Designing a minibinder against a Chryseobacterium sorting domain protein

The starting design is a 90-residue minibinder that lays its β-sheet against its target, a secretion system C-terminal sorting domain-containing protein from Chryseobacterium.

Target: MAIDDLTWTCYSTLGVNESTKSVQLPIYPNPIKNSEYLYLNKKVNEILIYNSEGRLIKKSNLKSNSILINDLLKGMYFLKTENTTQKFIVN

Starting binder: GPPVDEKELIRYVTDAVKRKTGKKPIEASVYLYEEHIYIMVHTEKGVKLSKKDLRKILEDAVKKLGLKLKLKSMVKQPDNFFIIRFTVTN

Structure prediction before any mutation:
Amino acid sequence: MAIDDLTWTCYSTLGVNESTKSVQLPIYPNPIKNSEYLYLNKKVNEILIYNSEGRLIKKSNLKSNSILINDLLKGMYFLKTENTTQKFIVN
Amino acid sequence: GPPVDEKELIRYVTDAVKRKTGKKPIEASVYLYEEHIYIMVHTEKGVKLSKKDLRKILEDAVKKLGLKLKLKSMVKQPDNFFIIRFTVTN
Repeated sequence: MAIDDLTWTCYSTLGVNESTKSVQLPIYPNPIKNSEYLYLNKKVNEILIYNSEGRLIKKSNLKSNSILINDLLKGMYFLKTENTTQKFIVN
Repeated sequence: GPPVDEKELIRYVTDAVKRKTGKKPIEASVYLYEEHIYIMVHTEKGVKLSKKDLRKILEDAVKKLGLKLKLKSMVKQPDNFFIIRFTVTN
């Protein structure tokens, strides 16, 4: 049981969110691999992607329900639209 | 177990931002990932909330909730969107 005792800390990749303007906008797949498209359930006018340190790394201004994920280091990222933000993992 | 009750923290921050600014954030969220706690706060256009204001809210939250967290970064984006990162301490 020694390994299990060392791993009892639980980390959640989904998190907890409160919003006043919209229902959560699911994004998928999550995790995602490079060279895959990240999809939203509806078209949006702008998609911003930030790395875990808060730096903007990708921006799309085309009305779209998807964005290509490529050439990103493995790790956690944030996808922001006008009214929502979501976390995703690049593997 | 987890180093923080995510729901309690986000509720505290949401309420504190509303008290400070008069409006609830558009969105506030907490994520745990690899020994870090990430907090995002997004306020409406025209709402005045500075990095200093949010830092104080977060420091008060850490103290009030008895959390063992160290602030590592806070970035304010031009669109009233903050990304904050804490590490867990002993």

The binder's first helix and first strand meet the target's V16 to T20 stretch, while side chains from four binder strands cover a face that includes target Y50, M76, F78, K80 and T85. All structures here are computed, and every change in binding reflects a model's judgment of the interface, not a measurement. Each mutant is built on and compared with the template, the best design so far. Substitutions always refer to the binder.

What does Y38L/H42Y/D79N do? Y38 rests on target S52, M76 and F78, H42 lies against target K80, and D79 forms a salt bridge with that lysine. Predicted affinity falls sharply, and the model cannot place the binder reliably. Lost aromatic packing or lost charge could be responsible, but the three effects cannot be separated.

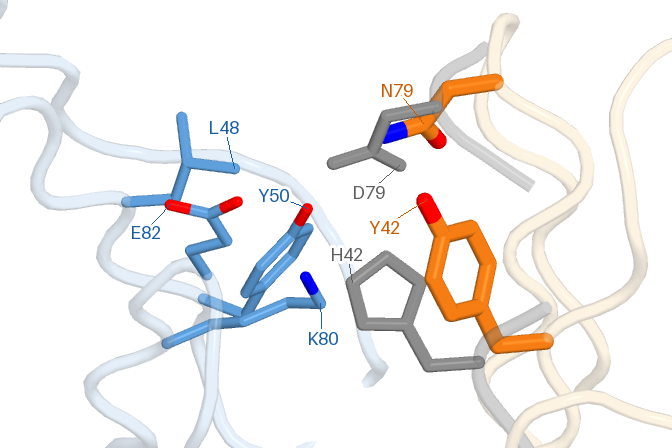
H42Y and D79N near target Y50 and K80, with old side chains in gray, new ones in orange and target residues in blue. Only one of the repeated predictions is pictured each time, with dashes for its possible hydrogen bonds; some don't hold up in repeat predictions, and the text doesn't count them.

How does E27D/F81H/I83T fare? E27 hydrogen-bonds to target N17 and T85, F81 touches Y50, K80 and T85, and I83 touches Y50, G54 and F78. The mutant is predicted to be strongly deleterious, with no dependable pose. It shortens an acid and makes two hydrophobic contacts more polar, any of which might matter.

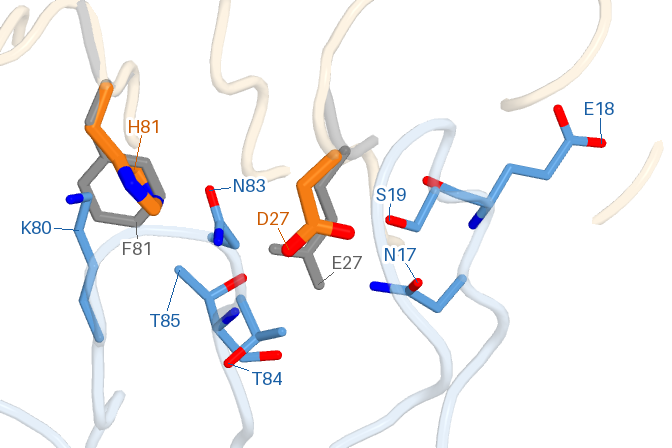
E27D and F81H, laid onto the template's pose, with target N17, K80 and T85.

What about Y33Q, replacing a first-strand ring that sits on target M76 and I89? This is predicted to be beneficial, and it becomes the template. Q33 keeps the M76 contact and hydrogen-bonds to K87, suggesting that a flexible polar group suits this spot. Among other adjustments, binder E27 takes over the salt bridge to target K80 from D79.

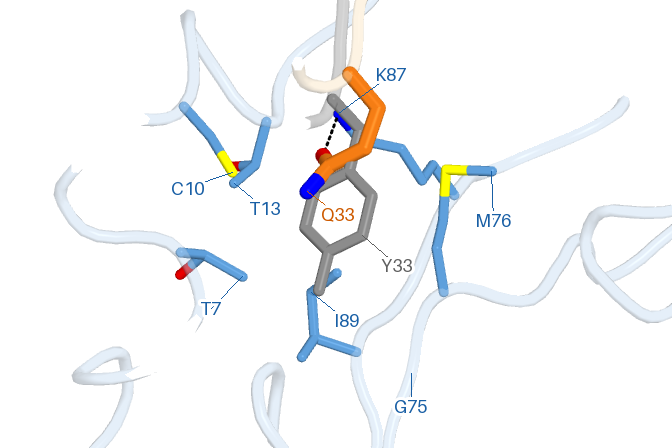
Y33Q beside target M76, K87 and I89.

Does E34V matter, at a loop position with no steady target contact? It is predicted to be neutral, and the template stays. Valine makes no steady contact either, probably explaining the indifference.

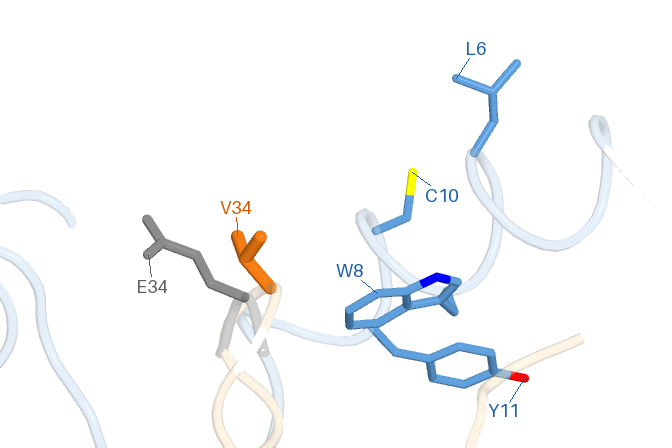
E34V with target W8, C10 and Y11.

What happens with Q77E? On the third strand, Q77 lies against target Y50 and hydrogen-bonds to the backbone of G54. Predicted affinity drops steeply, leaving the pose uncertain. Glutamate has nearly the same shape, so the likely cause is its negative charge or its inability to donate a hydrogen bond.

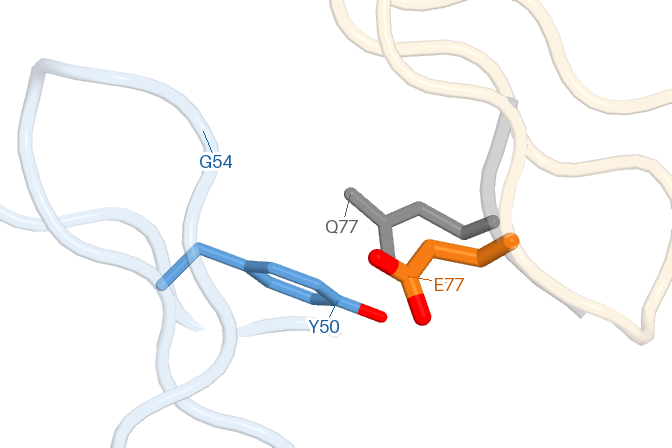
Q77E beside target Y50 and G54.

Where does E6A/I26K/F81Y lead? Helix residue E6 touches target V16, I26 contacts N83 and makes backbone hydrogen bonds with S19 and T20, and F81 rests on Y50 and K80. Predicted affinity rises, giving a new template. The pose shifts: A6 meets target W8 and Y11, binder V4 and L32 also reach W8, and K26 only grazes the target. Y81 keeps its ring contacts and adds a hydrogen bond to T85. That hydroxyl plausibly helps, though no substitution can be credited alone.

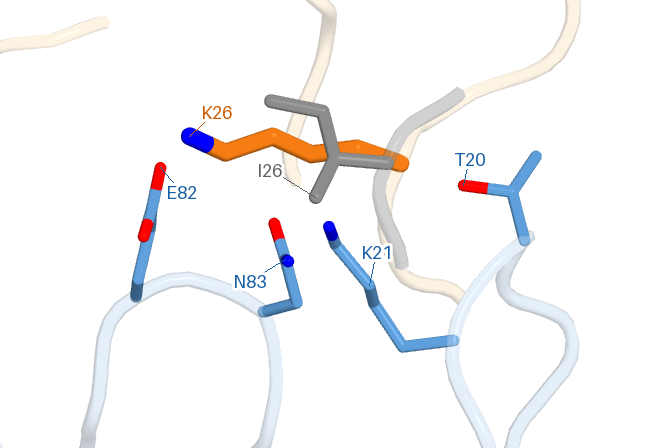
I26K with target T20, K21, E82 and N83.

And K26H, where the lysine just brushes target E18, S19, E82 and N83? The change is predicted to be deleterious. H26 gains hydrogen bonds to N83 and the E82 backbone, while binder A6 loses target Y11 and E27 loses N83. These contacts do not clearly explain the decline, although a positive charge may be useful near E82.

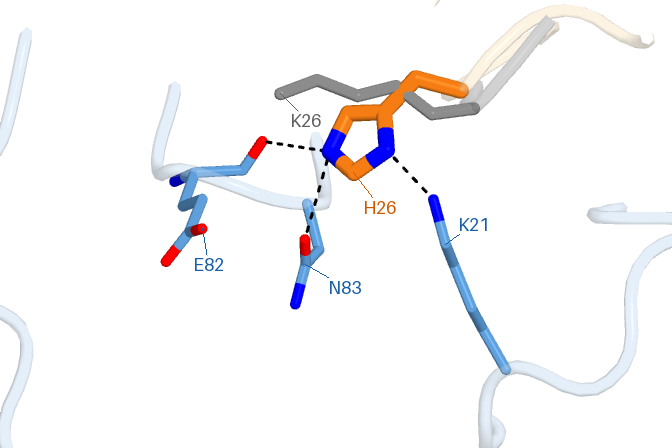
K26H beside target E82 and N83.

What comes of P2W/Q33Y? P2 lightly touches target I3 and W8, while Q33 contacts M76 and hydrogen-bonds to K87. A large fall in affinity is predicted, and no reliable complex emerges. Reversing the earlier gain at 33 probably contributes, but the bulky tryptophan may too.

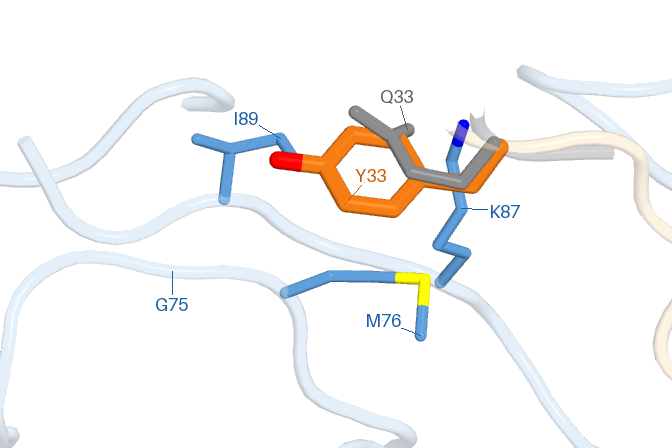
Q33Y, laid onto the template's pose, near target M76, K87 and I89.

How about E27D alone? E27 now pairs with target K80, lies against N83 and T84, and hydrogen-bonds to both the side chain and backbone of T85. Predicted affinity plunges, and the binder's placement becomes doubtful. Aspartate keeps the charge but is one carbon shorter, so reach appears to be crucial.

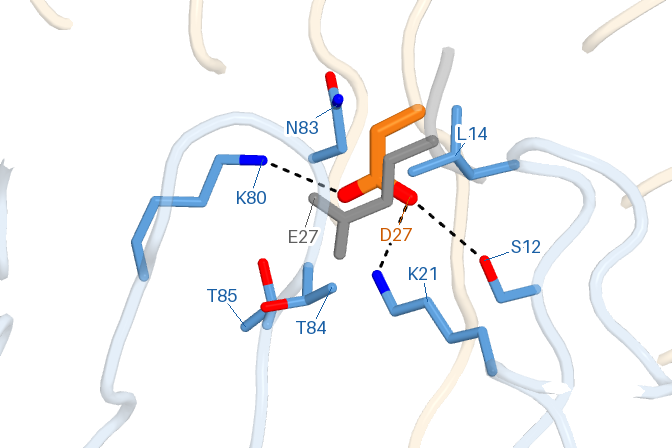
E27D with target K80, N83, T84 and T85.

What does E27D/A28E/Q77F bring? Besides E27 at target K80 and T85, it alters A28, whose backbone pairs with E18, and Q77, at Y50 and G54. The combination is predicted to be highly deleterious and yields no trustworthy pose. E27D could account for this by itself, so we learn little about the other two.

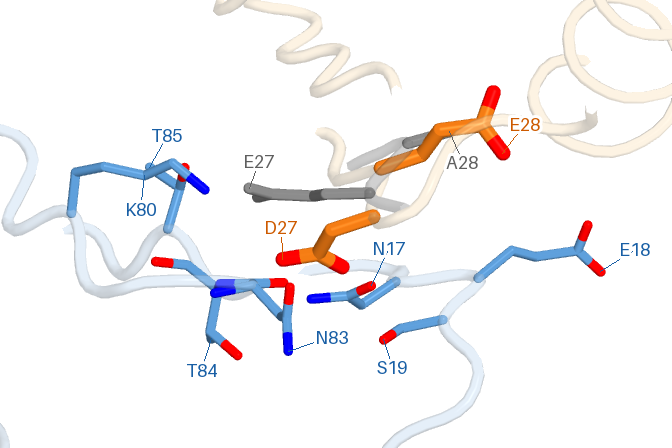
E27D and A28E, laid onto the template's pose, near target E18, K80 and T85.

How does the interface respond to S29T/Y38R? S29 skims target V16 and N17, and Y38 covers M76 and F78. Predicted affinity falls a long way, with no settled binding position. A charged arginine seems ill suited to that hydrophobic pair, although S29T may share the blame.

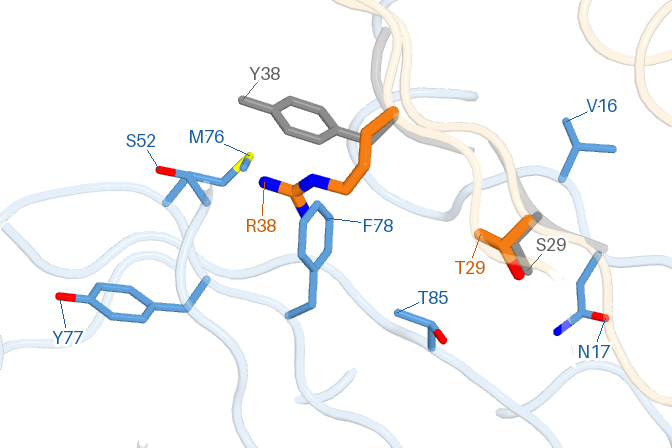
Y38R and S29T, laid onto the template's pose, with target V16, N17, M76 and F78.

What of V4W/A28H/Q77W? V4 touches target W8, A28 pairs with the E18 backbone, and Q77 meets Y50 and G54. The prediction is severely deleterious, and the model cannot dock the mutant with confidence. Three larger side chains may crowd the interface, and Q77's amide is gone.

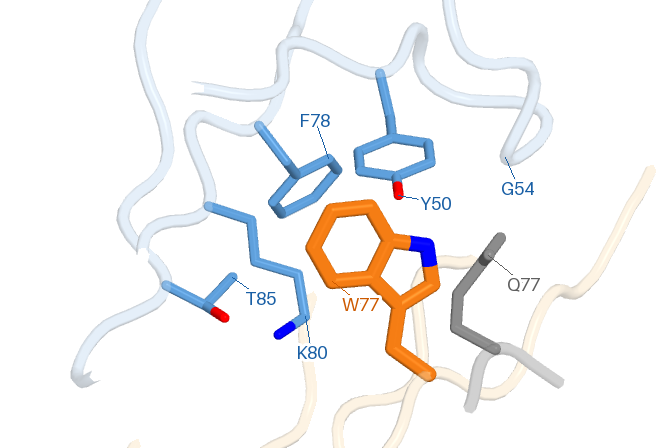
Q77W with target Y50, G54 and F78.

What does Y38V do to the contact with target M76 and F78? Predicted affinity collapses, along with confidence in the pose. Valine is hydrophobic but probably too small to cover both residues. A need for a broad ring would also fit the leucine and arginine mutants.

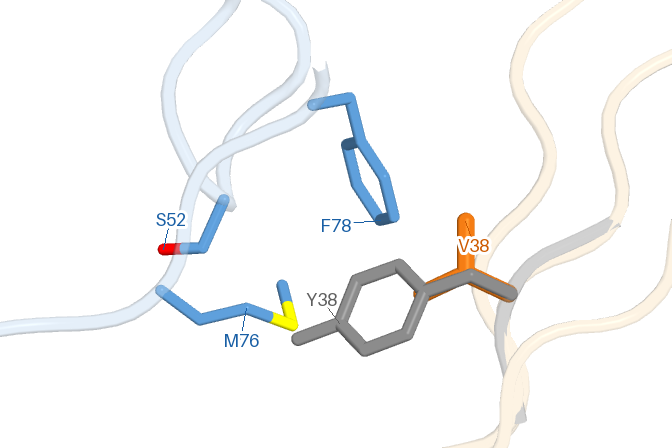
Y38V, laid onto the template's pose, beside target S52, M76 and F78.

What follows from Q33D/Q77E, which changes the glutamines bonded to target K87 and G54? This pair is predicted to be very deleterious, with no credible pose. Q77E alone was already costly, so whether aspartate could serve beside K87 remains open.

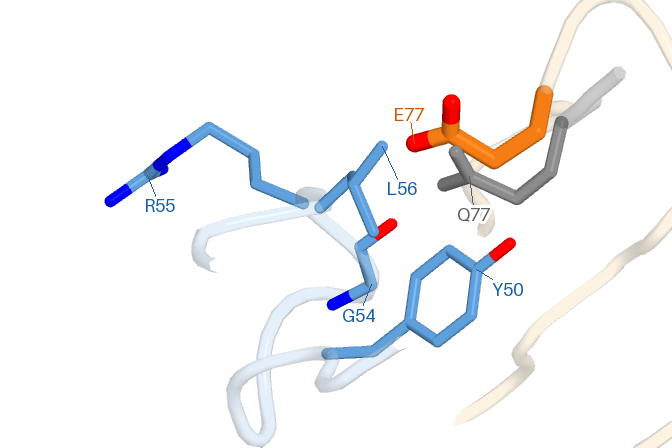
Q77E near target Y50, G54 and R55.

And R11K/Q77V? Helix residue R11 hardly touches target E18, while Q77 holds its contacts with Y50 and G54. Predicted affinity falls heavily, and the arrangement is unresolved. Q77V is the likelier cause, since valine cannot supply the side-chain hydrogen bond, but it is not tested separately.

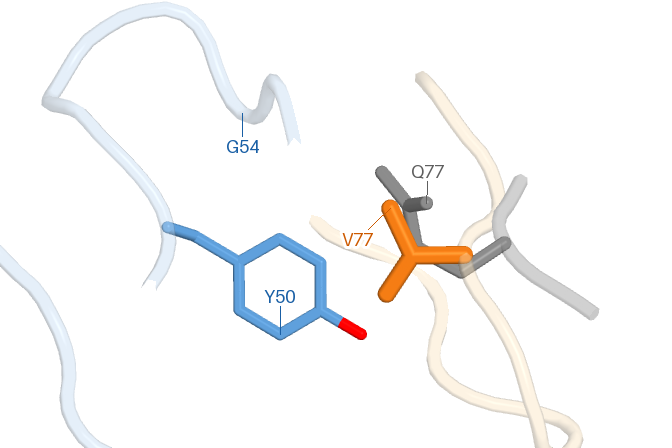
Q77V, laid onto the template's pose, beside target Y50 and G54.

What results from A6K/Y31F? A6 touches target W8 and Y11. Y31 contacts L14, G15, F78, T85, Q86 and K87, and hydrogen-bonds to the T85 backbone. The mutant is predicted to be beneficial and becomes the template. The pose shifts again: K6 has no steady partner, and binder V4 and L32 leave W8. F31 still lies on F78, T85, Q86 and K87. The ring may settle better without its hydroxyl, but the contacts do not explain the gain or assign it to either substitution.

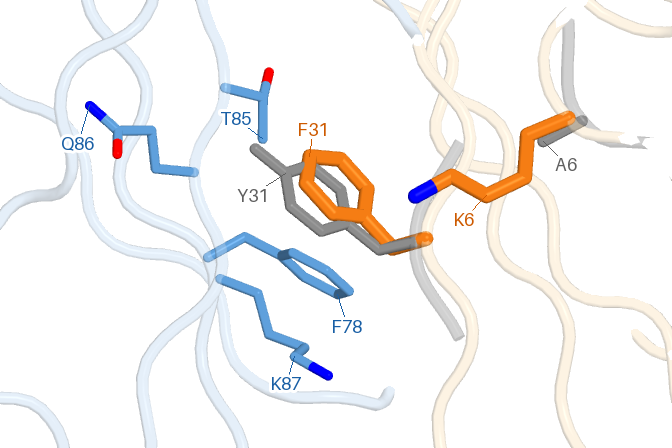
Y31F and A6K, with the old binder laid onto the new pose, near target F78, T85, Q86 and K87.

This mutant is the best design overall, carrying E6K/I26K/Y31F/Y33Q/F81Y relative to the start. Its predicted affinity is much higher, and its interface is modelled with confidence.

Final binder: GPPVDKKELIRYVTDAVKRKTGKKPKEASVFLQEEHIYIMVHTEKGVKLSKKDLRKILEDAVKKLGLKLKLKSMVKQPDNYFIIRFTVTN

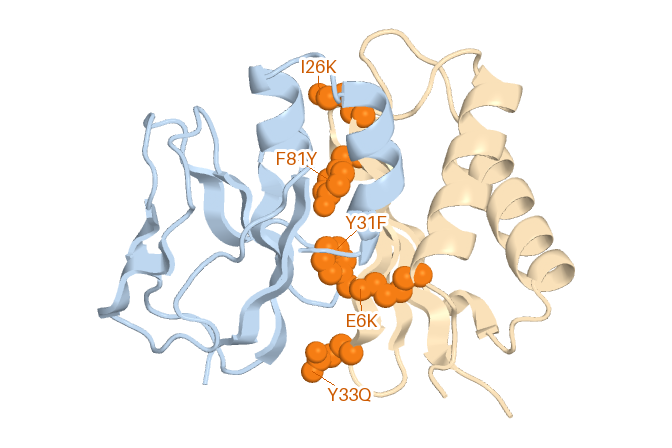
The final complex, with the target pale blue, the binder pale orange and side chains that differ from the start as orange spheres.

What, then, does this target want? The predictions favor a binder sheet that covers target Y50, M76 and F78 with hydrophobic side chains and places polar partners around them. Single substitutions give the firmest guidance: binder E27 to reach target K80 and T85, a large ring at 38 over M76 and F78, Q77 for the G54 backbone, Q33 beside K87, and lysine over histidine at 26, near E82. Less firmly, the predictions favor F31 and M40 against target F78, Y81 and I83 against Y50, and H42 beside K80. Steady contacts with target W8 and the V16 to T20 stretch appear dispensable. The changes to avoid are shortening E27, shrinking Y38 and replacing the amide of Q77, even with an acid of nearly the same shape.